User: The target is the polyketide cyclase / dehydrase and lipid transport protein from Nocardiaceae.

Target sequence: MIRTVHAEMVFPFDPDQTWDFFFADQGQHLVNLSKQVAAVRDYHIRADGTPRYSMDLRIGPLTVSGTSDYTVFDRPRRTVNAVLSEPFGGVYEMRFEPVVLGTRVSTEWTVEATTHLGGLLLPMVAPLLARALRADLVTIARRACKESLCGP

Starting minibinder: SIEEAQEKEYEKFMEIAEKIYKLLKEYLRAVKAGASKDKLYEILRKIKALLEKLKDMLKHPEKFSPENYEYSVFIYLMFFNVAEKLEEEVDS

Predicted starting complex, target first:
């Protein structure tokens, strides 16, 4: 079973600056700022320059545990990472598109249920995941405004 | 304050909900291990007992903020529905 969830937000900065609010410190910054990430283990940069780590994510009362492995890490435009975890995995994509007022940041998780329990949960969990994706964007936006003296 | 008491009630609800999720994972592991129907029913009974505790808390909506109450009802219904489907699978 598969569900796609989306979130997006316009940041009032160019794509290079916006990317850096998300991926400073070789990507570790976003992981440290995400409210959904409860634990991170074995964070490292592979020989090709892409991050890999293991994590526990909280989605309401649910915990999702596994690994995140970037397959595209194309500053300042796009990332793709494979999420190999239970009960949900799949592909997580971010895009950073220039627009007149700055940069449109889009996040998309193509969520795949990887267990029978995941399949039973996913139809009702999808709104919770969409809320989580939005929360991460808000957290980064709040931090970016504080660092750049950007108004709300 | 009222807001602090409401948040504390929501945290209590979520702790019980997390226990339900852990038992659901235990059920999955038991199925993979080839556990007996008796073992599977035992796990489902524990889940249903915790669901009754959540239902009892939801009888008092004034103890939650309106947003937290709506979310808690959603979580209860999600787990109730999953537990019912798993029981149907064991019954078959």
């Amino acid at each position: 079973m598969i569900r796609t969830v989306h979130a997006e937000m316009v940041f009032p900065f160019d794509p290079d600056q916006t990317w850096d609010f998300f991926f400073a410190d070789q990507g570790q910054h976003l992981v440290n700022l995400s409210k959904q990430v409860a634990a991170v283990r074995d964070y490292h940069i592979r020989a090709d320059g892409t991050p890999r780590y293991s994590m526990d994510l909280r989605i309401g009362p649910l915990t999702v545990s596994g690994t995140s492995d970037y397959t595209v890490f194309d500053r300042p435009r796009r990332t793709v990472n494979a999420v190999l975890s239970e009960p949900f995995g799949g592909v997580y994509e971010m895009r950073f598109e220039p627009v007149v007022l700055g940069t449109r940041v889009s996040t998309e998780w193509t969520v795949e249920a990887t267990t029978h329990l995941g399949g039973l949960l996913l139809p009702m969990v999808a709104p919770l995941l969409a809320r989580a994706l939005r929360a991460d964007l808000v957290t980064i936006a709040r931090r970016a405004c504080k660092e750049s003296l950007c108004g709300p | 304050s009222i807001e602090e008491a409401q948040e504390k009630e929501y945290e209590k609800f979520m702790e019980i909900a997390e226990k339900i999720y852990k038992l659901l994972k235990e059920y999955l592991r038991a199925v993979k291990a080839g556990a007996s129907k008796d073992k599977l029913y035992e796990i489902l009974r524990k889940i249903k007992a915790l669901l009754e505790k959540l239902k009892d808390m939801l009888k008092h909506p004034e103890k939650f903020s309106p947003e937290n109450y709506e979310y808690s009802v959603f979580i209860y219904l999600m787990f109730f529905n999953v537990a019912e489907k798993l029981e149907e699978e064991v019954d078959s």

All structures and effects on binding here are model predictions, not measurements.

The first trial is E18K+Y71E on the binder. How does it fare?

Model: It ranks better and becomes the baseline. On binder helix 3, Tyr71 lies against target Leu128, whereas Glu71 forms a salt bridge with target Arg131. On helix 1, Lys18 loses Glu18's salt bridge to target Arg58 but still touches Pro61. Binder Phe79 also gains contact with target Leu121. The new charge pair may outweigh the lost one, though neither mutation is tested alone.

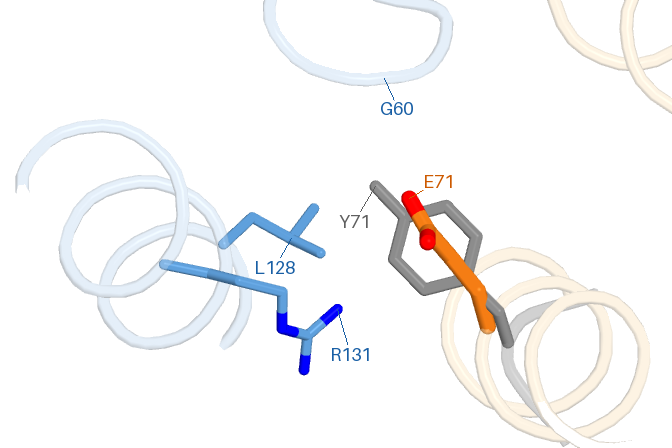
Y71E near target Leu128 and Arg131, with the old side chain gray, the new one orange and target residues blue. These views use one predicted model apiece and draw its polar contacts as dashes; only those that persist from model to model count as bonds in the text.

User: What does F79N do to that baseline?

Model: Predicted affinity decreases sharply. Phe79, on helix 3, rests against target Pro61, Leu62 and Leu121, and with asparagine the binder has no reliable placement. A small polar amide probably cannot replace a ring among these nonpolar side chains.

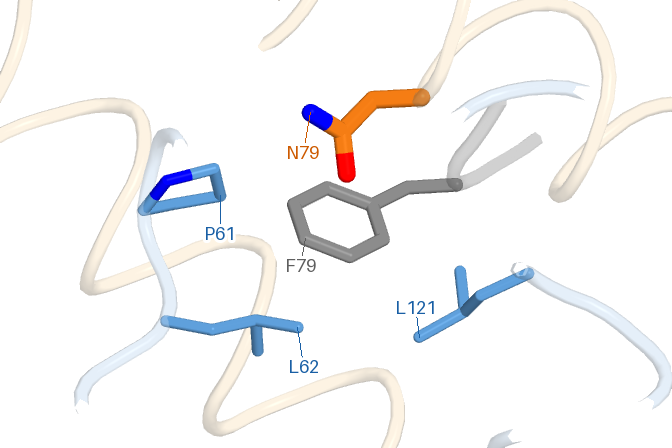
F79N beside target Pro61, Leu62 and Leu121.

User: And F74V+M78T?

Model: This pair ranks worse. On helix 3, Phe74 touches target Met124, Pro127 and Leu128, while Val74 reaches only Met124. Thr78 keeps methionine's contacts with target Leu121 and Met124. Elsewhere, binder Glu67 gains a salt bridge to target Arg131, but binder Tyr21 loses its hydrogen bond to the target's Thr63 backbone. The shorter side chains likely cover the target helix less well.

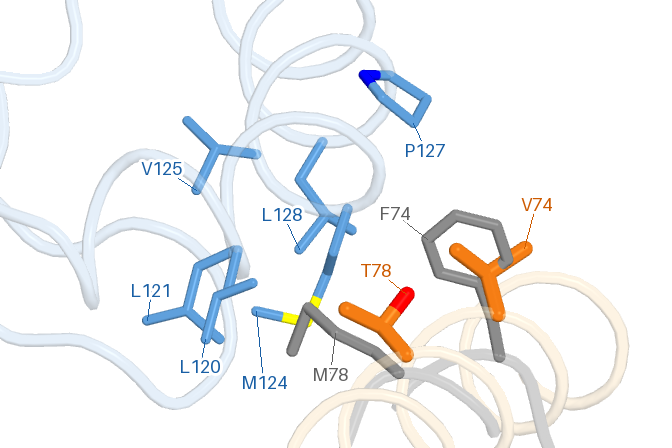
F74V+M78T with target Leu121, Met124, Pro127 and Leu128.

User: What about L77F+M78V?

Model: It is expected to hurt. Binder Leu77 only grazes target Met124, and Phe77 finds no lasting contact. Val78 retains target Met124 but loses Leu121, so reduced reach may contribute.

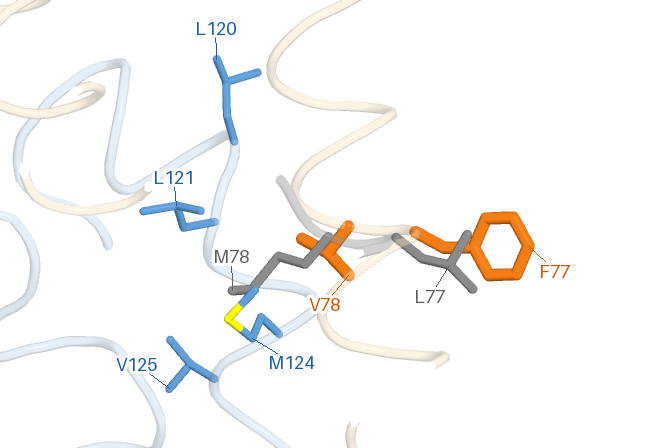
L77F+M78V near target Leu120, Leu121, Met124 and Val125.

User: How does M14L+Y21V compare?

Model: It is far inferior by the score. On helix 1, Met14 lies against the target's Gly60 and Pro61 loop, while Tyr21 touches target Leu62 and hydrogen bonds to the Thr63 backbone. The variant cannot be placed with confidence. Valine lacks tyrosine's length and hydroxyl, a plausible cause, though M14L may also matter.

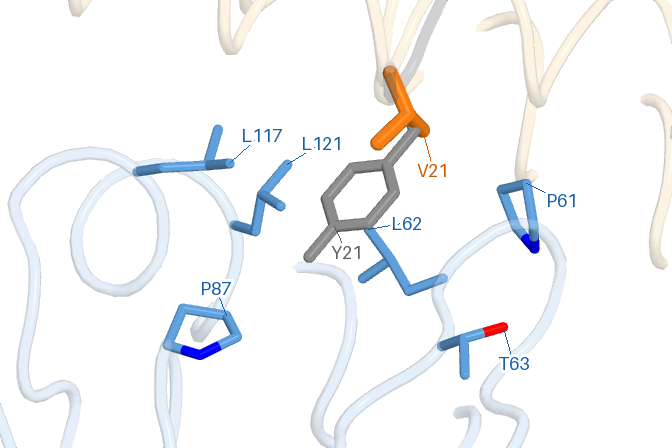
Y21V with target Pro61, Leu62 and Thr63.

User: What happens with V82I?

Model: It ranks far worse. Like valine, Ile82 on helix 3 meets target Leu120 and Leu121. However, binder Tyr21 loses its hydrogen bond, and binder Phe79 loses target Leu62 and Leu121. The added carbon may crowd a snug site and shift the surrounding interface.

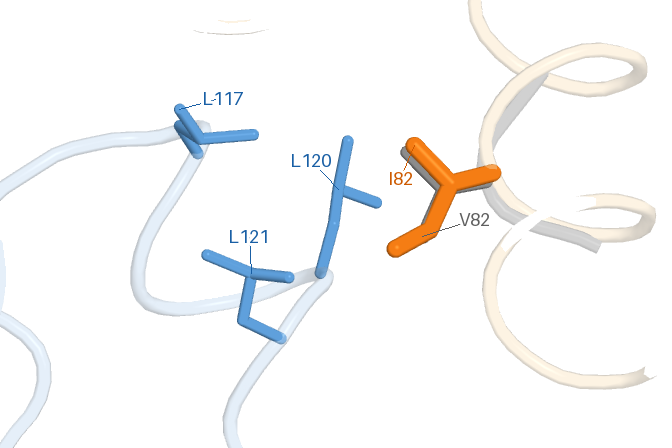
V82I beside target Leu117, Leu120 and Leu121.

User: And M78L?

Model: Predicted affinity decreases. Binder Leu78 touches target Leu121 and Met124 just as methionine does, so the contacts do not explain the drop. Methionine's flexible, unbranched chain may simply fit this surface more closely.

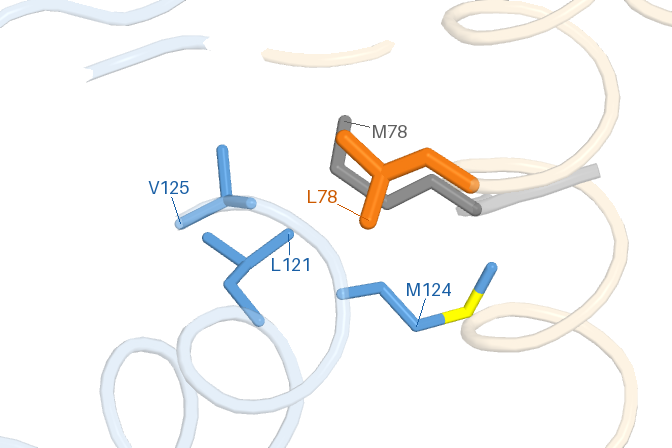
M78L with target Leu121, Met124 and Val125.

User: What comes of M14Q+E71D?

Model: The pair is inferior by the score. Binder Asp71 preserves the salt bridge to target Arg131, but Gln14 only brushes target Gly60 and Pro61, where Met14 sits closely. A polar amide may suit that loop poorly, although a cost from the shorter acid cannot be excluded.

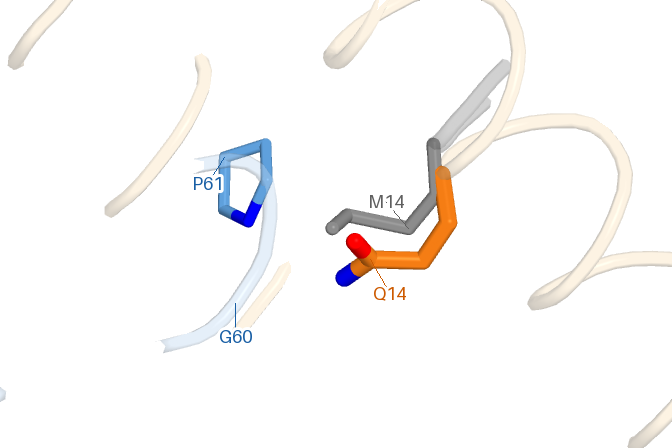
M14Q next to target Gly60 and Pro61.

User: How about Y21F+E89H?

Model: It is expected to hurt a great deal. In the baseline, binder Tyr21 hydrogen bonds to the target's Thr63 backbone, and Glu89 on helix 3 does so to target His116. No dependable complex emerges for the variant. Phenylalanine lacks the hydroxyl and histidine the carboxylate, so both bonds may be lost, with their separate costs unknown.

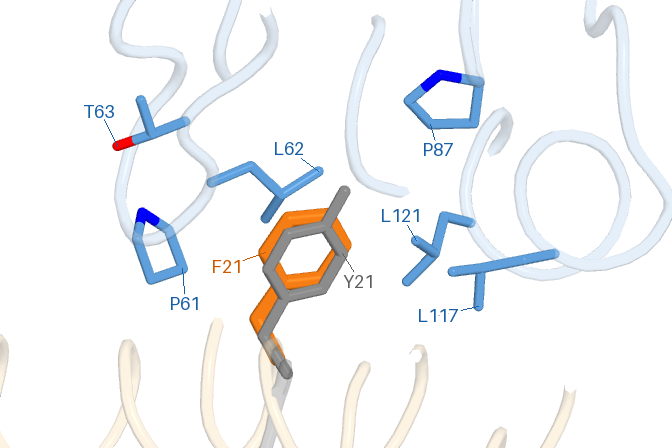
Y21F near target Pro61, Leu62 and Thr63.

User: What does A17M do?

Model: It ranks far worse. Ala17, on helix 1, sets its methyl group against target Pro61, and with methionine the binding arrangement becomes uncertain. There is probably little room for a longer side chain between the helix and that loop.

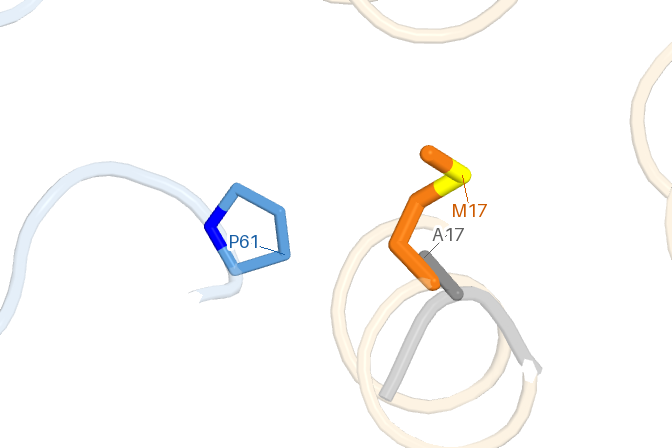
A17M beside target Pro61.

User: And F79V+L86Y?

Model: Predicted affinity decreases steeply. Binder Phe79 spans target Pro61, Leu62 and Leu121, and Leu86, further along helix 3, meets target Leu120. The variant has no trustworthy placement. As with F79N, losing the ring may leave a gap, but the bulkier Tyr86 could contribute too.

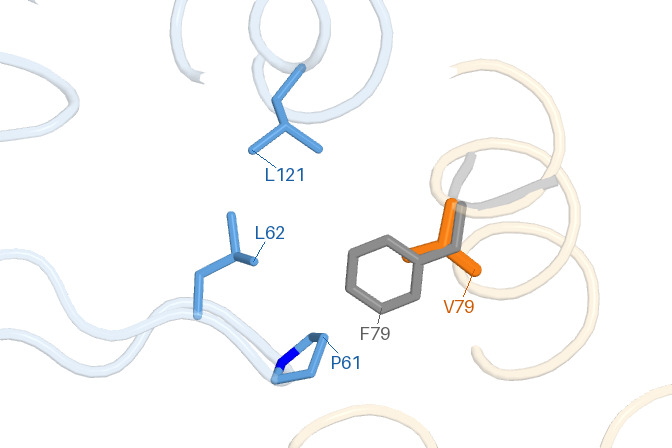
F79V, overlaid on the earlier design's pose, with target Pro61, Leu62 and Leu121.

User: What is the outcome of F74H?

Model: It is expected to help, and joins E18K+Y71E in the baseline. Binder His74 keeps phenylalanine's contacts with target Met124, Pro127 and Leu128 and adds a hydrogen bond to the Met124 backbone. Its ring seems to preserve the coverage that valine loses while supplying a polar partner. Binder Leu28 also gains contact with target His116, and binder Met78 with target Val125.

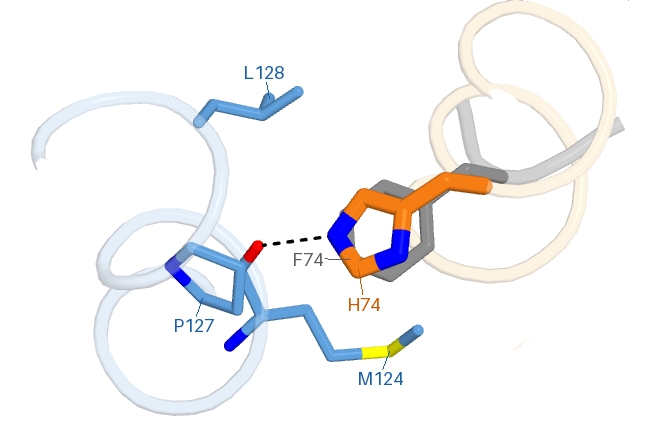
F74H with target Met124, Pro127 and Leu128.

User: How does Y21H+L77A fare against this baseline?

Model: By the score, it is far inferior. Binder His21 still touches target Leu62 but loses Thr63, hydrogen bond included. Ala77, like leucine, only skims target Met124. Binder Leu28 and Phe79 also lose target His116 and Leu121, respectively. Histidine may be too short at position 21, though this trial does not isolate it.

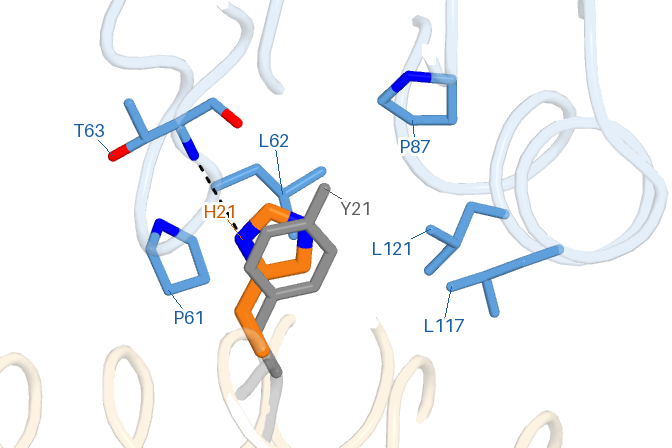
Y21H beside target Pro61, Leu62 and Thr63.

User: And Y21M alone?

Model: That ranks far worse. Binder Tyr21 engages target Leu62 and Thr63, whereas Met21 leaves the complex without a reliable geometry. Every variant that replaces this tyrosine ranks poorly, suggesting that the site favors a ring tipped with a hydroxyl.

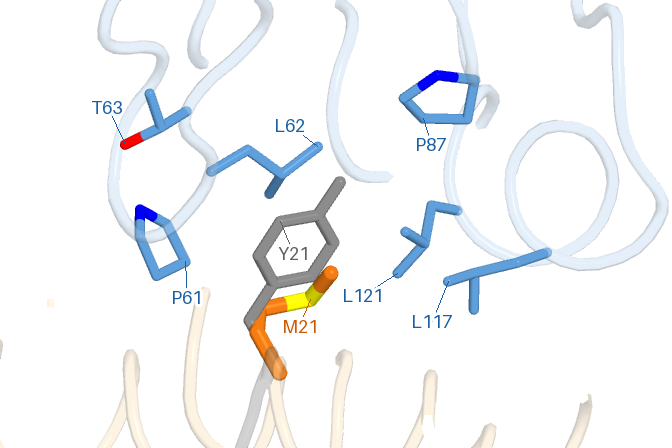
Y21M near target Pro61, Leu62 and Thr63.

User: What about L28I?

Model: Predicted affinity is essentially unchanged, so the baseline stays. Leu28, on helix 1, touches target His116 and Leu117, while Ile28 keeps only Leu117. The His116 contact appears to add little.

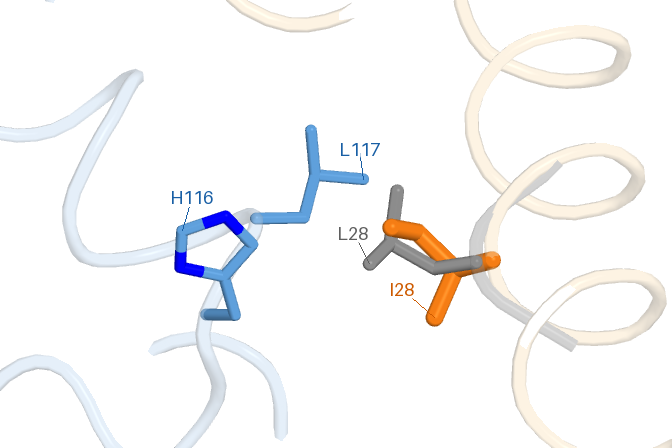
L28I with target His116 and Leu117.

User: How does A17K+M78Y fare?

Model: It is expected to hurt severely, and is not kept. Binder Ala17 sits against target Pro61, and binder Met78 against target Leu121, Met124, Val125 and Leu128. With both enlarged, no convincing complex is predicted. Crowding is plausible at either site, and at position 17 it would agree with A17M.

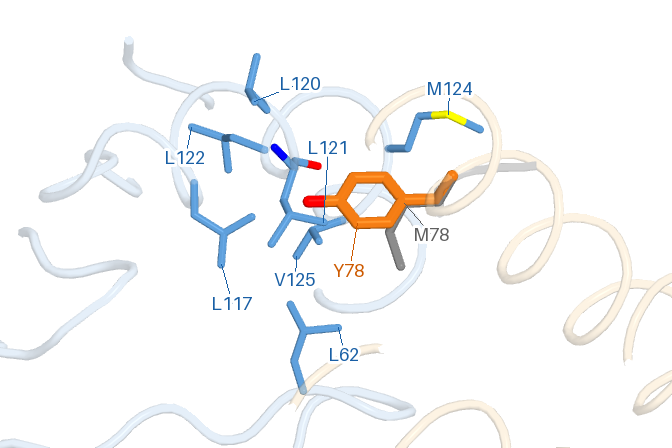
M78Y, overlaid on the earlier design's pose, with target Leu121, Met124 and Val125.

User: And L28D?

Model: It is superior by the score and joins E18K, Y71E and F74H in the baseline. Binder Asp28 keeps leucine's contact with target Leu117 and loses the one with His116, just as isoleucine does, so the contacts do not account for the gain. An acid might suit a partly exposed edge of the interface, but that is conjecture.

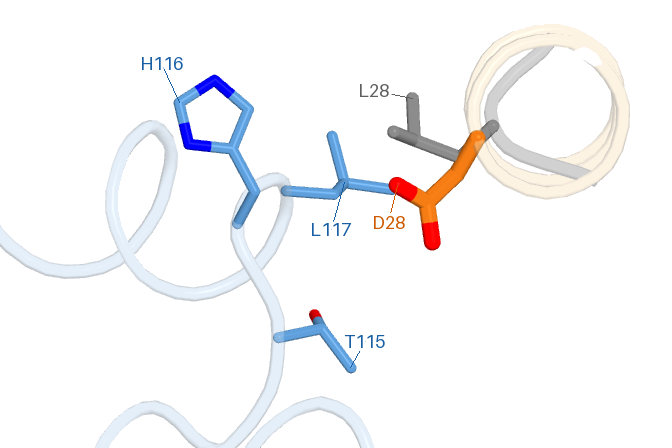
L28D near target Thr115, His116 and Leu117.

User: Which design is best overall?

Model: The one carrying E18K+L28D+Y71E+F74H. It ranks far better than the start, and its interface is predicted with confidence.

Final sequence: SIEEAQEKEYEKFMEIAKKIYKLLKEYDRAVKAGASKDKLYEILRKIKALLEKLKDMLKHPEKFSPENYEESVHIYLMFFNVAEKLEEEVDS

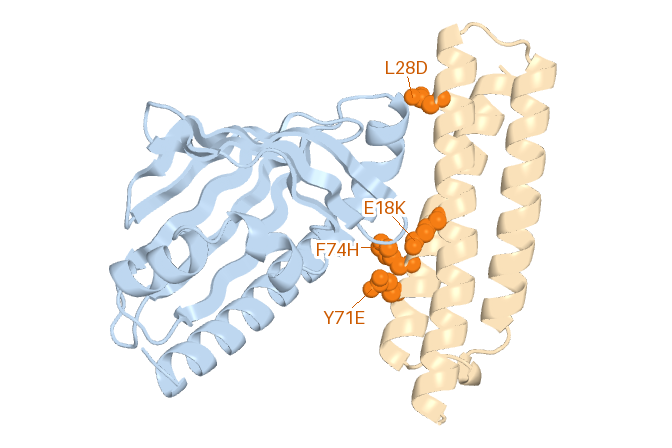
The whole final complex, with the target pale blue, the binder pale orange and side chains that differ from the start as orange spheres.

User: What does this target want from a binder?

Model: The predictions favor two helices fitted closely to a mostly nonpolar surface. Around target Gly60 to Thr63, they favor binder Met14, a small Ala17 and Tyr21, although that tyrosine's hydrogen bond is not seen in the final model. Binder Phe79 links this patch to target Leu121, while flexible Met78 and compact Val82 cover the target's helical stretch from Leu120 to Val125.

Polar groups are favored where they find partners: binder His74 with the target's Met124 backbone, Glu71 with target Arg131, and possibly Glu89 with target His116. Binder position 28 also favors aspartate, for unclear reasons.

The predictions argue against adding bulk at binder positions 17 and 82, replacing Tyr21 or Met78, and removing the ring at 79. Even a conservative swap can carry a large predicted cost in this core.